The target was the HTH-type transcriptional regulator GltR from Rhodobacterales, possibly a single domain of it.

Target sequence: MDISLIKTFIEVARTGSFVAASSRLFVTQSAVSLRIQRLEDSLGHPLFIRSKAGAVLTPEGTQFERYALSLLKIWEEARQQISIPEGYTRAFYVGAEYSLWPLLGFAGWTPYRGPCPN

Starting nanobody, numbered sequentially along the chain: QVQLQESGGGLVQAGGSLRLSCAASGSVSNIIIMGWYRQAPGKQRELVAHSHRTGITKYADSVKGRFTISRDNAKNTVYLQMNSLKPEDTAVYYCNAGKLRSARWADDYWGQGTQVTVSS

In silico complex, binder last:
């Protein structure tokens, strides 16, 4: 599963348009259509109903949107966490949030962010 | 073939309210989406709100909290309650209905539009 499929799904759902999504993602409309088709094939259900007016979510698409948003948040948090230098920043951040903890042996979080909510 | 008749547009002062309605007639089976689009002069038509037959709704960010869409499936009618109107809401409002042709495709039907003008 390529995260670009999830990002593309979210953008089509947000804009209601394959054309608008392609512009925002800097890819062709054909690429957007292919990514959505791959996602629908992987899930075994259509996620959009298409018309000349645009694209709207199916009931299955509406269900999946919640998971897609969560998947993207988890992906972005994971990428951010592996980019933090080991030791110093994670130790300081966890210590600030858990005043009873020593500054050692913990996973890092930013001072203004909590854990992923959903 | 689906025909859509809008009503309820007009002139209103900023901060006021209007209620649009749109009734579908003709071959109304399998209308799964009903909603409202708007087009201001010189701008592209944009989604305002839509309601799926199952009751799921979606709104443009610019109207969330001010507009409410509701739908009567038995009458094939959709309503748009527009509160706290702003001059930026001035546009022709078009009713749209999406009738399923297949699992993935719908045909769009459009009303003639109703003018909403918000004066400051």
């Amino acid at each position: 599963m390529d995260i670009s499929l999830i990002k593309t799904f979210i953008e089509v759902a947000r804009t209601g348009s394959f054309v608008a999504a392609s512009s925002r993602l800097f890819v062709t409309q054909s690429a957007v259509s292919l990514r959505i088709q791959r996602l629908e094939d992987s899930l075994g259900h259509p996620l959009f109903i298409r018309s000349k007016a645009g694209a709207v979510l199916t009931p299955e698409g509406t269900q999946f949107e919640r998971y897609a948003l969560s998947l993207l948040k988890i992906w972005e948090e994971a990428r951010q966490q592996i980019s933090i230098p080991e030791g110093y920043t994670r130790a300081f951040y966890v210590g600030a949030e858990y005043s009873l903890w020593p500054l050692l042996g913990f996973a890092g979080w930013t001072p203004y962010r909590g854990p992923c909510p959903n | 073939q689906v025909q859509l008749q809008e009503s309820g547009g007009g002139l209103v002062q900023a901060g006021g309210s209007l209620r649009l309605s749109c009734a579908a007639s003709g071959s109304v089976s399998n209308i799964i989406i009903m909603g409202w689009y708007r087009q201001a002069p010189g701008k592209q038509r944009e989604l305002v709100a839509h309601s799926h037959r199952t009751g799921i709704t979606k709104y443009a960010d610019s109207v969330k909290g001010r507009f409410t869409i509701s739908r009567d499936n038995a009458k094939n009618t959709v309503y748009l309650q527009m509160n706290s109107l702003k001059p930026e809401d001035t546009a022709v409002y078009y009713c749209n209905a999406g009738k399923l042709r297949s699992a993935r495709w719908a045909d769009d039907y459009w009303g003639q539009g109703t003018q909403v003008t918000v004066s400051s």

All structures and binding effects described here were computed, and none was measured.

## I56H/R104F/A106E

In the starting nanobody, CDR2's Ile56 rested on target Thr62. In CDR3, Arg104 formed a salt bridge with target Glu40 and touched Pro46, and both it and Ala106 made backbone hydrogen bonds with target Arg50. The variant was predicted to bind far more weakly. No reliable pose emerged, and no single edit could be blamed.

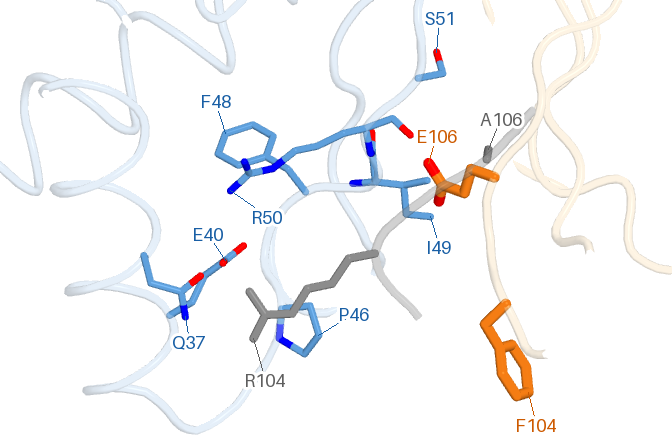
R104F and A106E overlaid on the earlier pose near target Glu40, Pro46 and Arg50, with old side chains gray, new ones orange and target residues blue. The close-ups each come from a single predicted structure, whose polar contacts are dashed; some don't hold up in repeat predictions, and the text doesn't count them.

## I33L/A106V/D108Q

Ile33 in CDR1 touched target Val56, and Ala106 paired with the Arg50 backbone. Asp108 in CDR3 hydrogen-bonded to target Ser51 and the backbones of Lys52 and Ala53. Predicted binding was much weaker, again without a convincing pose. Glutamine, longer and uncharged, may have fitted that loop poorly, though the other edits could also have been responsible.

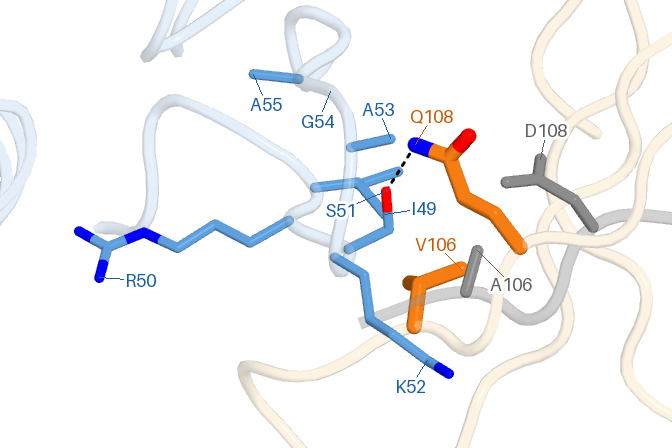
D108Q and A106V beside target Arg50, Ser51, Lys52 and Ala53.

## I32V/A103P

CDR1's Ile32 leaned on target Ile49, while CDR3's Ala103 grazed Pro46 and Ile49. This variant was predicted to bind more tightly and became the incumbent. Val32 only brushed Ile49, and Pro103 stayed as peripheral as alanine, so contacts did not explain the gain. Proline may have stiffened CDR3 usefully.

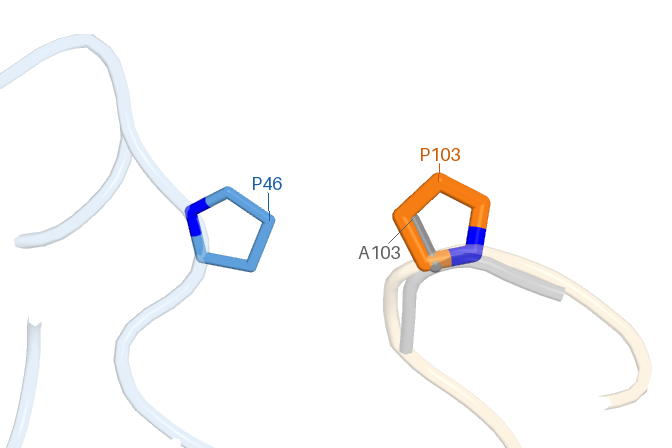
A103P next to target Pro46.

## K58N/P103D/R104K

In the incumbent, CDR2's Lys58 hydrogen-bonded to the backbones of target Ala13 and Arg14, Pro103 skimmed Pro46 and Ile49, and Arg104 bridged to Glu40. The variant was predicted to bind much more weakly. Asn58 bonded to target Thr62 instead, and Asp103 found no steady partner. Lys104 kept the bridge and reached target Gln37, but sat near the like-charged Arg50. Losing the long side chain at 58 was one plausible cost.

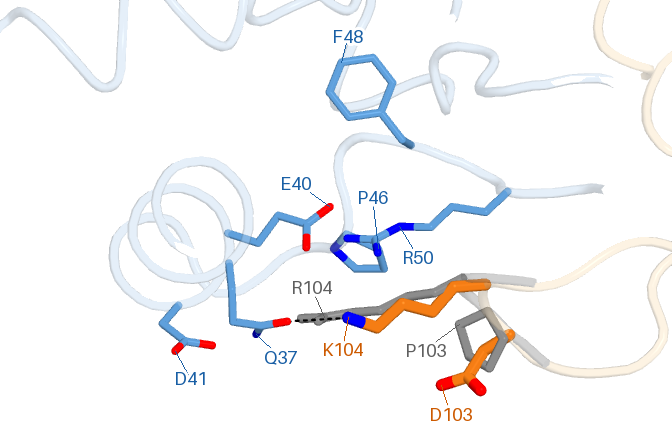
R104K and P103D near target Gln37, Glu40, Pro46 and Arg50.

## R104G

Arg104 lay against target Glu40 and Pro46, with its salt bridge to the former and its backbone bond to Arg50. With glycine there, the nanobody was predicted to bind more tightly, and the edit was kept. The backbone bond survived, while the side-chain contacts vanished and binder Leu100 eased off target Ile49. The salt bridge was apparently dispensable, and removing positive charge near Arg50 may have helped.

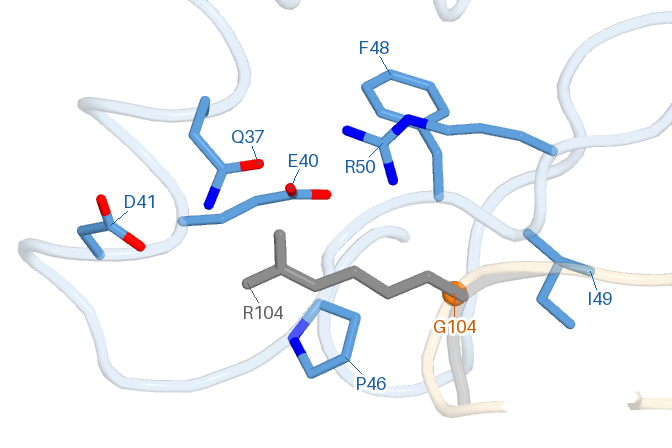
R104G with target Glu40, Pro46 and Arg50.

## W105E

CDR3's Trp105 lay against target Arg50. The variant was predicted to bind far more weakly, and no dependable pose was found. Glutamate might seem a natural partner for arginine, but the broad aromatic face of tryptophan probably offered packing that a small carboxylate could not replace.

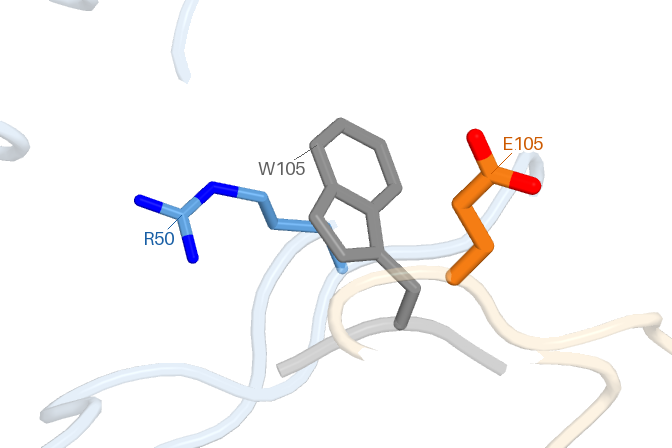
W105E superimposed on the earlier pose at target Arg50.

## I56V/L100M/G104Y

Binder Ile56 covered target Pro59 and Thr62, Leu100 in CDR3 grazed Ile49, and Gly104 made only its backbone bond. Predicted binding was about unchanged, so the incumbent stayed. Val56 preserved the old contacts, Met100 settled on Ile49, and Tyr104 spread over target Glu40, Pro46 and Arg50. Binder Trp105 also reached Ser51, yet all this added contact brought no net gain.

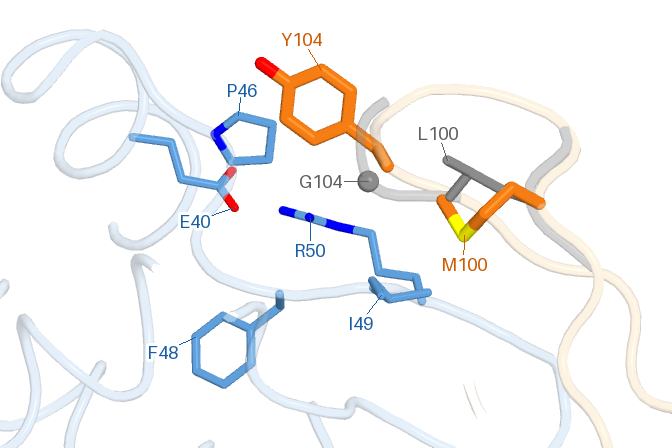
G104Y and L100M around target Glu40, Pro46, Ile49 and Arg50.

## I33V/K58R/G98L

Binder Ile33 touched target Ile49 and Val56, Lys58 bonded to the Ala13 backbone, and CDR3's Gly98 had no steady contact. The variant was predicted to bind more tightly and took over as incumbent. Arg58 kept the Ala13 bond and made a salt bridge with target Glu65, while Leu98 packed against Val56 as Val33 drew back. Either the charge pair or the new hydrophobic contact could have driven the gain.

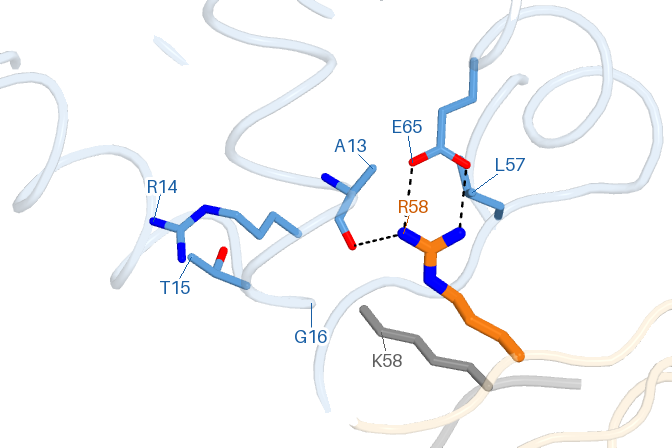
K58R near target Ala13, Arg14 and Glu65.

## I56G/L100A/G104R

Binder Ile56 sat on target Pro59 and Thr62, Leu100 brushed Ile49, and Gly104 paired with the Arg50 backbone. Weaker binding was predicted. Gly56 and Ala100 lost touch with the target, while Arg104 bridged to Glu40 and Asp41 but came close to Arg50. Lost packing and charge repulsion seemed to outweigh the salt bridges.

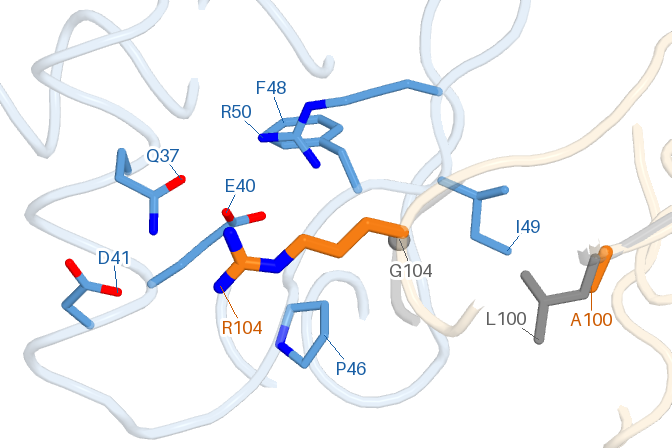
G104R and L100A near target Glu40, Asp41, Ile49 and Arg50.

## T54G/R58N/L98W

CDR2's Thr54 skimmed target Pro59, Arg58 held Ala13 and Glu65, and Leu98 rested on Val56. This variant was predicted to bind much more weakly. Gly54 and Asn58 made no steady contacts. Trp98 sprawled along the target from Ile49 to Val56, and binder Asp108 lost its bonds to Ser51 and Lys52. The bulky ring may have disturbed that loop, compounding the loss of Arg58.

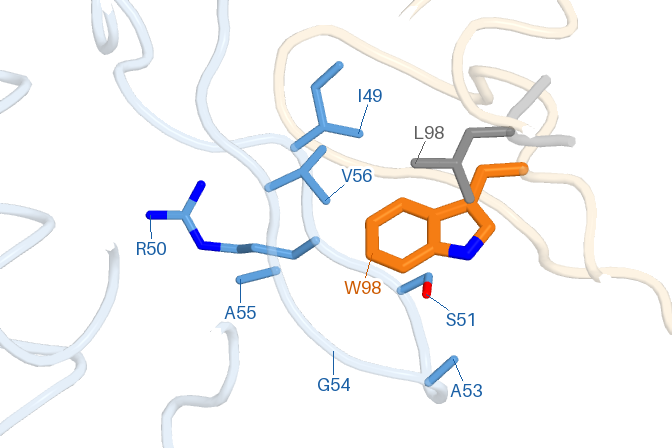
L98W among target Ile49, Ser51, Ala53 and Val56.

## H50R/A106G/D108E

CDR2's His50 touched target Val56, Ala106 paired with Arg50, and Asp108 gripped the loop from Ser51 to Ala53. Predicted binding fell sharply, leaving no trustworthy pose. Charge beside a valine, a floppier backbone and an overlong acid were all possible causes.

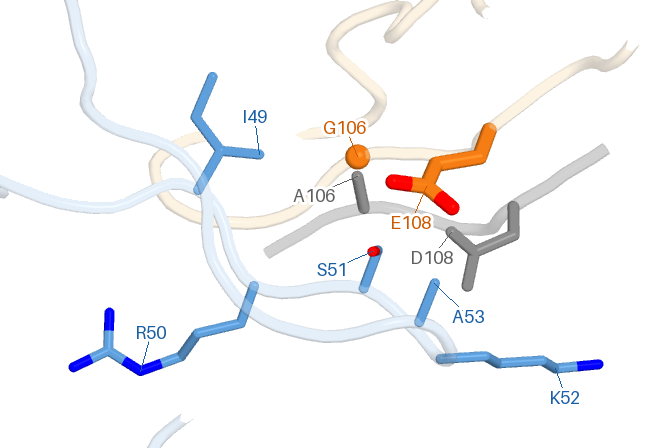
D108E and A106G beside target Arg50 through Ala53.

## I56H/R58H/P103F

Binder Ile56 contacted target Pro59 and Thr62, Arg58 engaged Ala13 and Glu65, and Pro103 grazed Pro46. The variant was predicted to bind far more weakly. His56 kept both neighbours and Phe103 packed against Pro46, but His58 merely touched target Leu57. The missing hydrogen bond and salt bridge were the likeliest explanation.

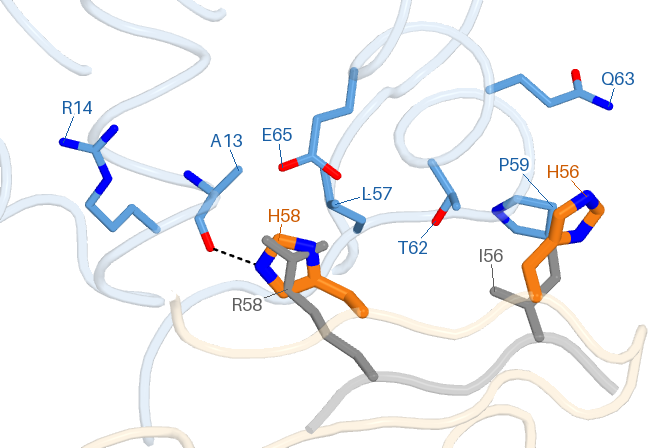
R58H and I56H near target Ala13, Leu57, Pro59, Thr62 and Glu65.

## L98E

Binder Leu98 sat against target Val56. With glutamate in its place, predicted binding was far weaker and the pose uncertain. Pressing a charge onto this hydrophobic strand residue probably meant shedding water with no compensating partner.

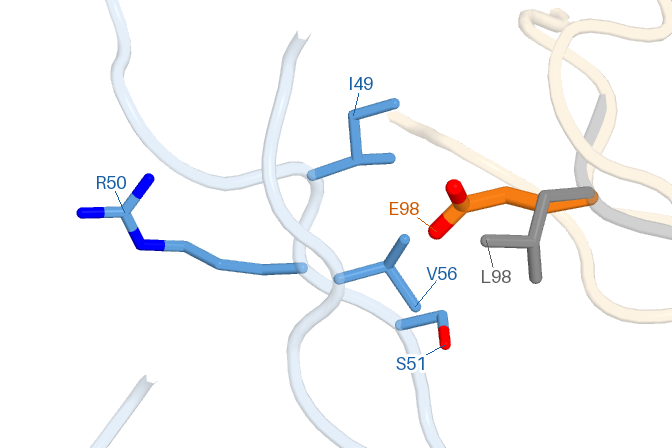
L98E placed on the earlier pose near target Ile49 and Val56.

## A106S

Binder Ala106 met the target through its backbone bond with Arg50. The serine variant was predicted to bind much more weakly. It retained that bond and added another to the Arg50 backbone, so the contacts did not account for the drop. Since variants carrying glutamate, valine or glycine here also fared badly, the site may specifically suit a small nonpolar side chain.

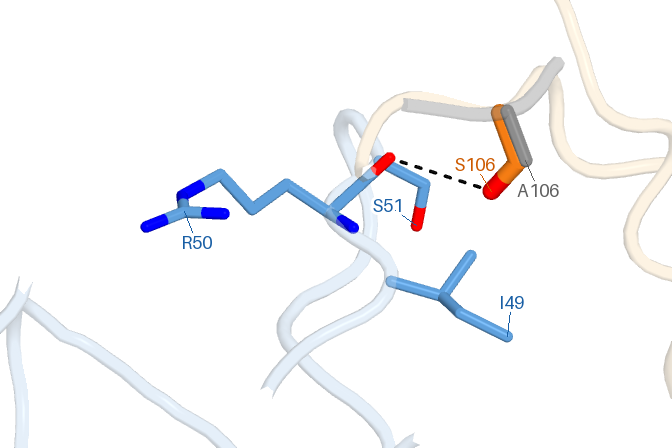
A106S beside target Ile49, Arg50 and Ser51.

## T54W/G104L/W105E

Binder Thr54 brushed target Pro59, Gly104 bonded to the Arg50 backbone, and Trp105 lay on Arg50. Much weaker binding was predicted. Trp54 reached Pro59 while binder His52 and Ile56 lost it, Leu104 touched target Pro46, and Glu105 only grazed Ile49 and Arg50. W105E had been damaging alone and probably was here too.

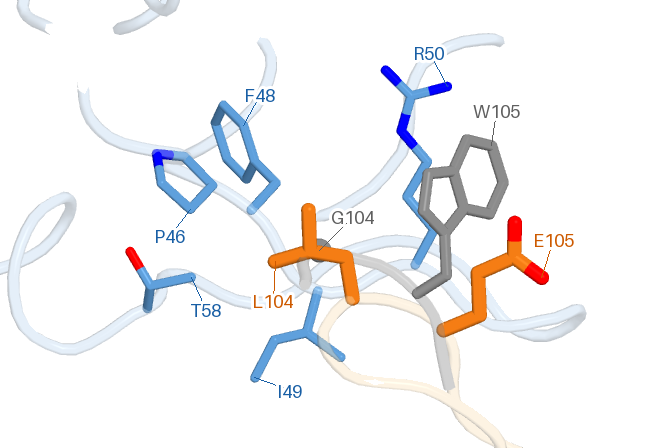
G104L and W105E near target Pro46, Ile49 and Arg50.

## R58I

Binder Arg58 linked the target's Ala13 backbone and Glu65. The variant was predicted to bind far more weakly. The pose shifted, and Ile58 ended up against target Arg113. Like the asparagine and histidine results, this suggested that the site needed a long, positively charged hydrogen-bond donor.

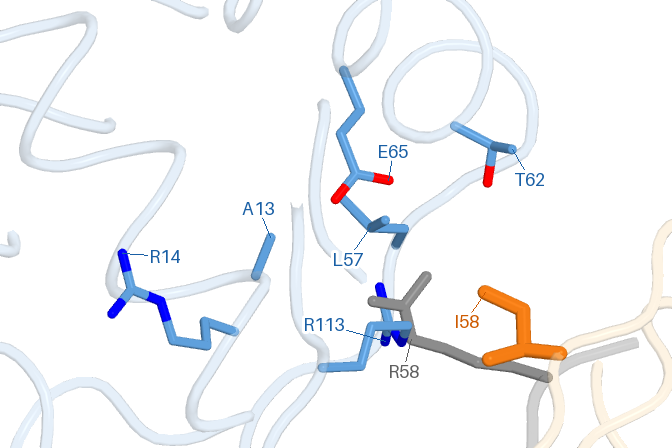
R58I with target Ala13, Glu65 and Arg113.

## H52I

CDR2's His52 rested on target Pro59. The isoleucine variant was predicted to bind more weakly. Ile52 only skimmed the target from Val56 to Pro59, suggesting that a flat ring fitted the proline better than a branched chain did.

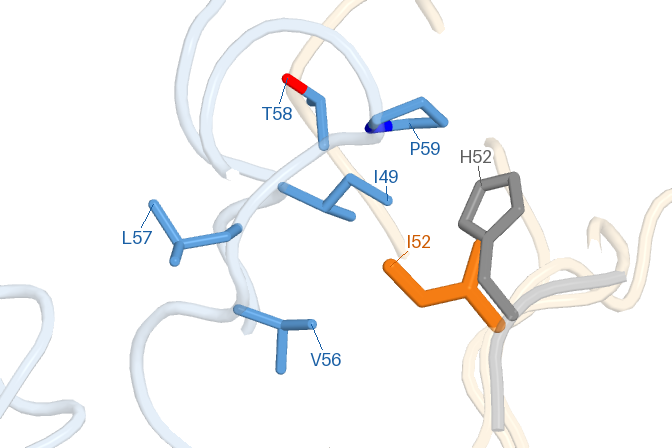
H52I near target Val56, Leu57, Thr58 and Pro59.

## What the predictions favor

The best design carried I32V/I33V/K58R/G98L/A103P/R104G. It was predicted to bind far more tightly than the starting nanobody, with a confidently modelled interface.

Final sequence: QVQLQESGGGLVQAGGSLRLSCAASGSVSNIVVMGWYRQAPGKQRELVAHSHRTGITRYADSVKGRFTISRDNAKNTVYLQMNSLKPEDTAVYYCNALKLRSPGWADDYWGQGTQVTVSS

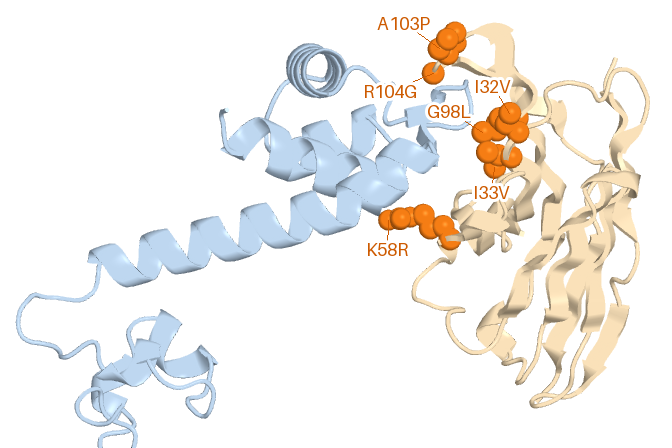
The final complex, with the target pale blue, the binder pale orange and side chains that differ from the start as orange spheres.

The predictions favored a CDR3 running along target Arg50, with backbone bonds from Gly104 and Ala106 and the aromatic Trp105 packed against it. Asp108 held the neighbouring Ser51 to Ala53 loop, and framework Trp110 rested on Ala53, although Asp108 was never changed alone and Trp110 never changed at all.

Target Val56 suited a medium-sized hydrophobic partner, Leu98, alongside binder His50. Target Pro59 and Thr62 were best served by a ring at binder position 52 and an aliphatic residue at 56. Target Ala13 and Glu65 called for a long, basic side chain at 58, arginine in the best design.

The predictions argued against acids at 98 or 105, replacing Ala106, and short or nonpolar residues at 58. They also disfavored arginine at 104, despite its salt bridges. Extra contacts alone did not reliably improve predicted binding.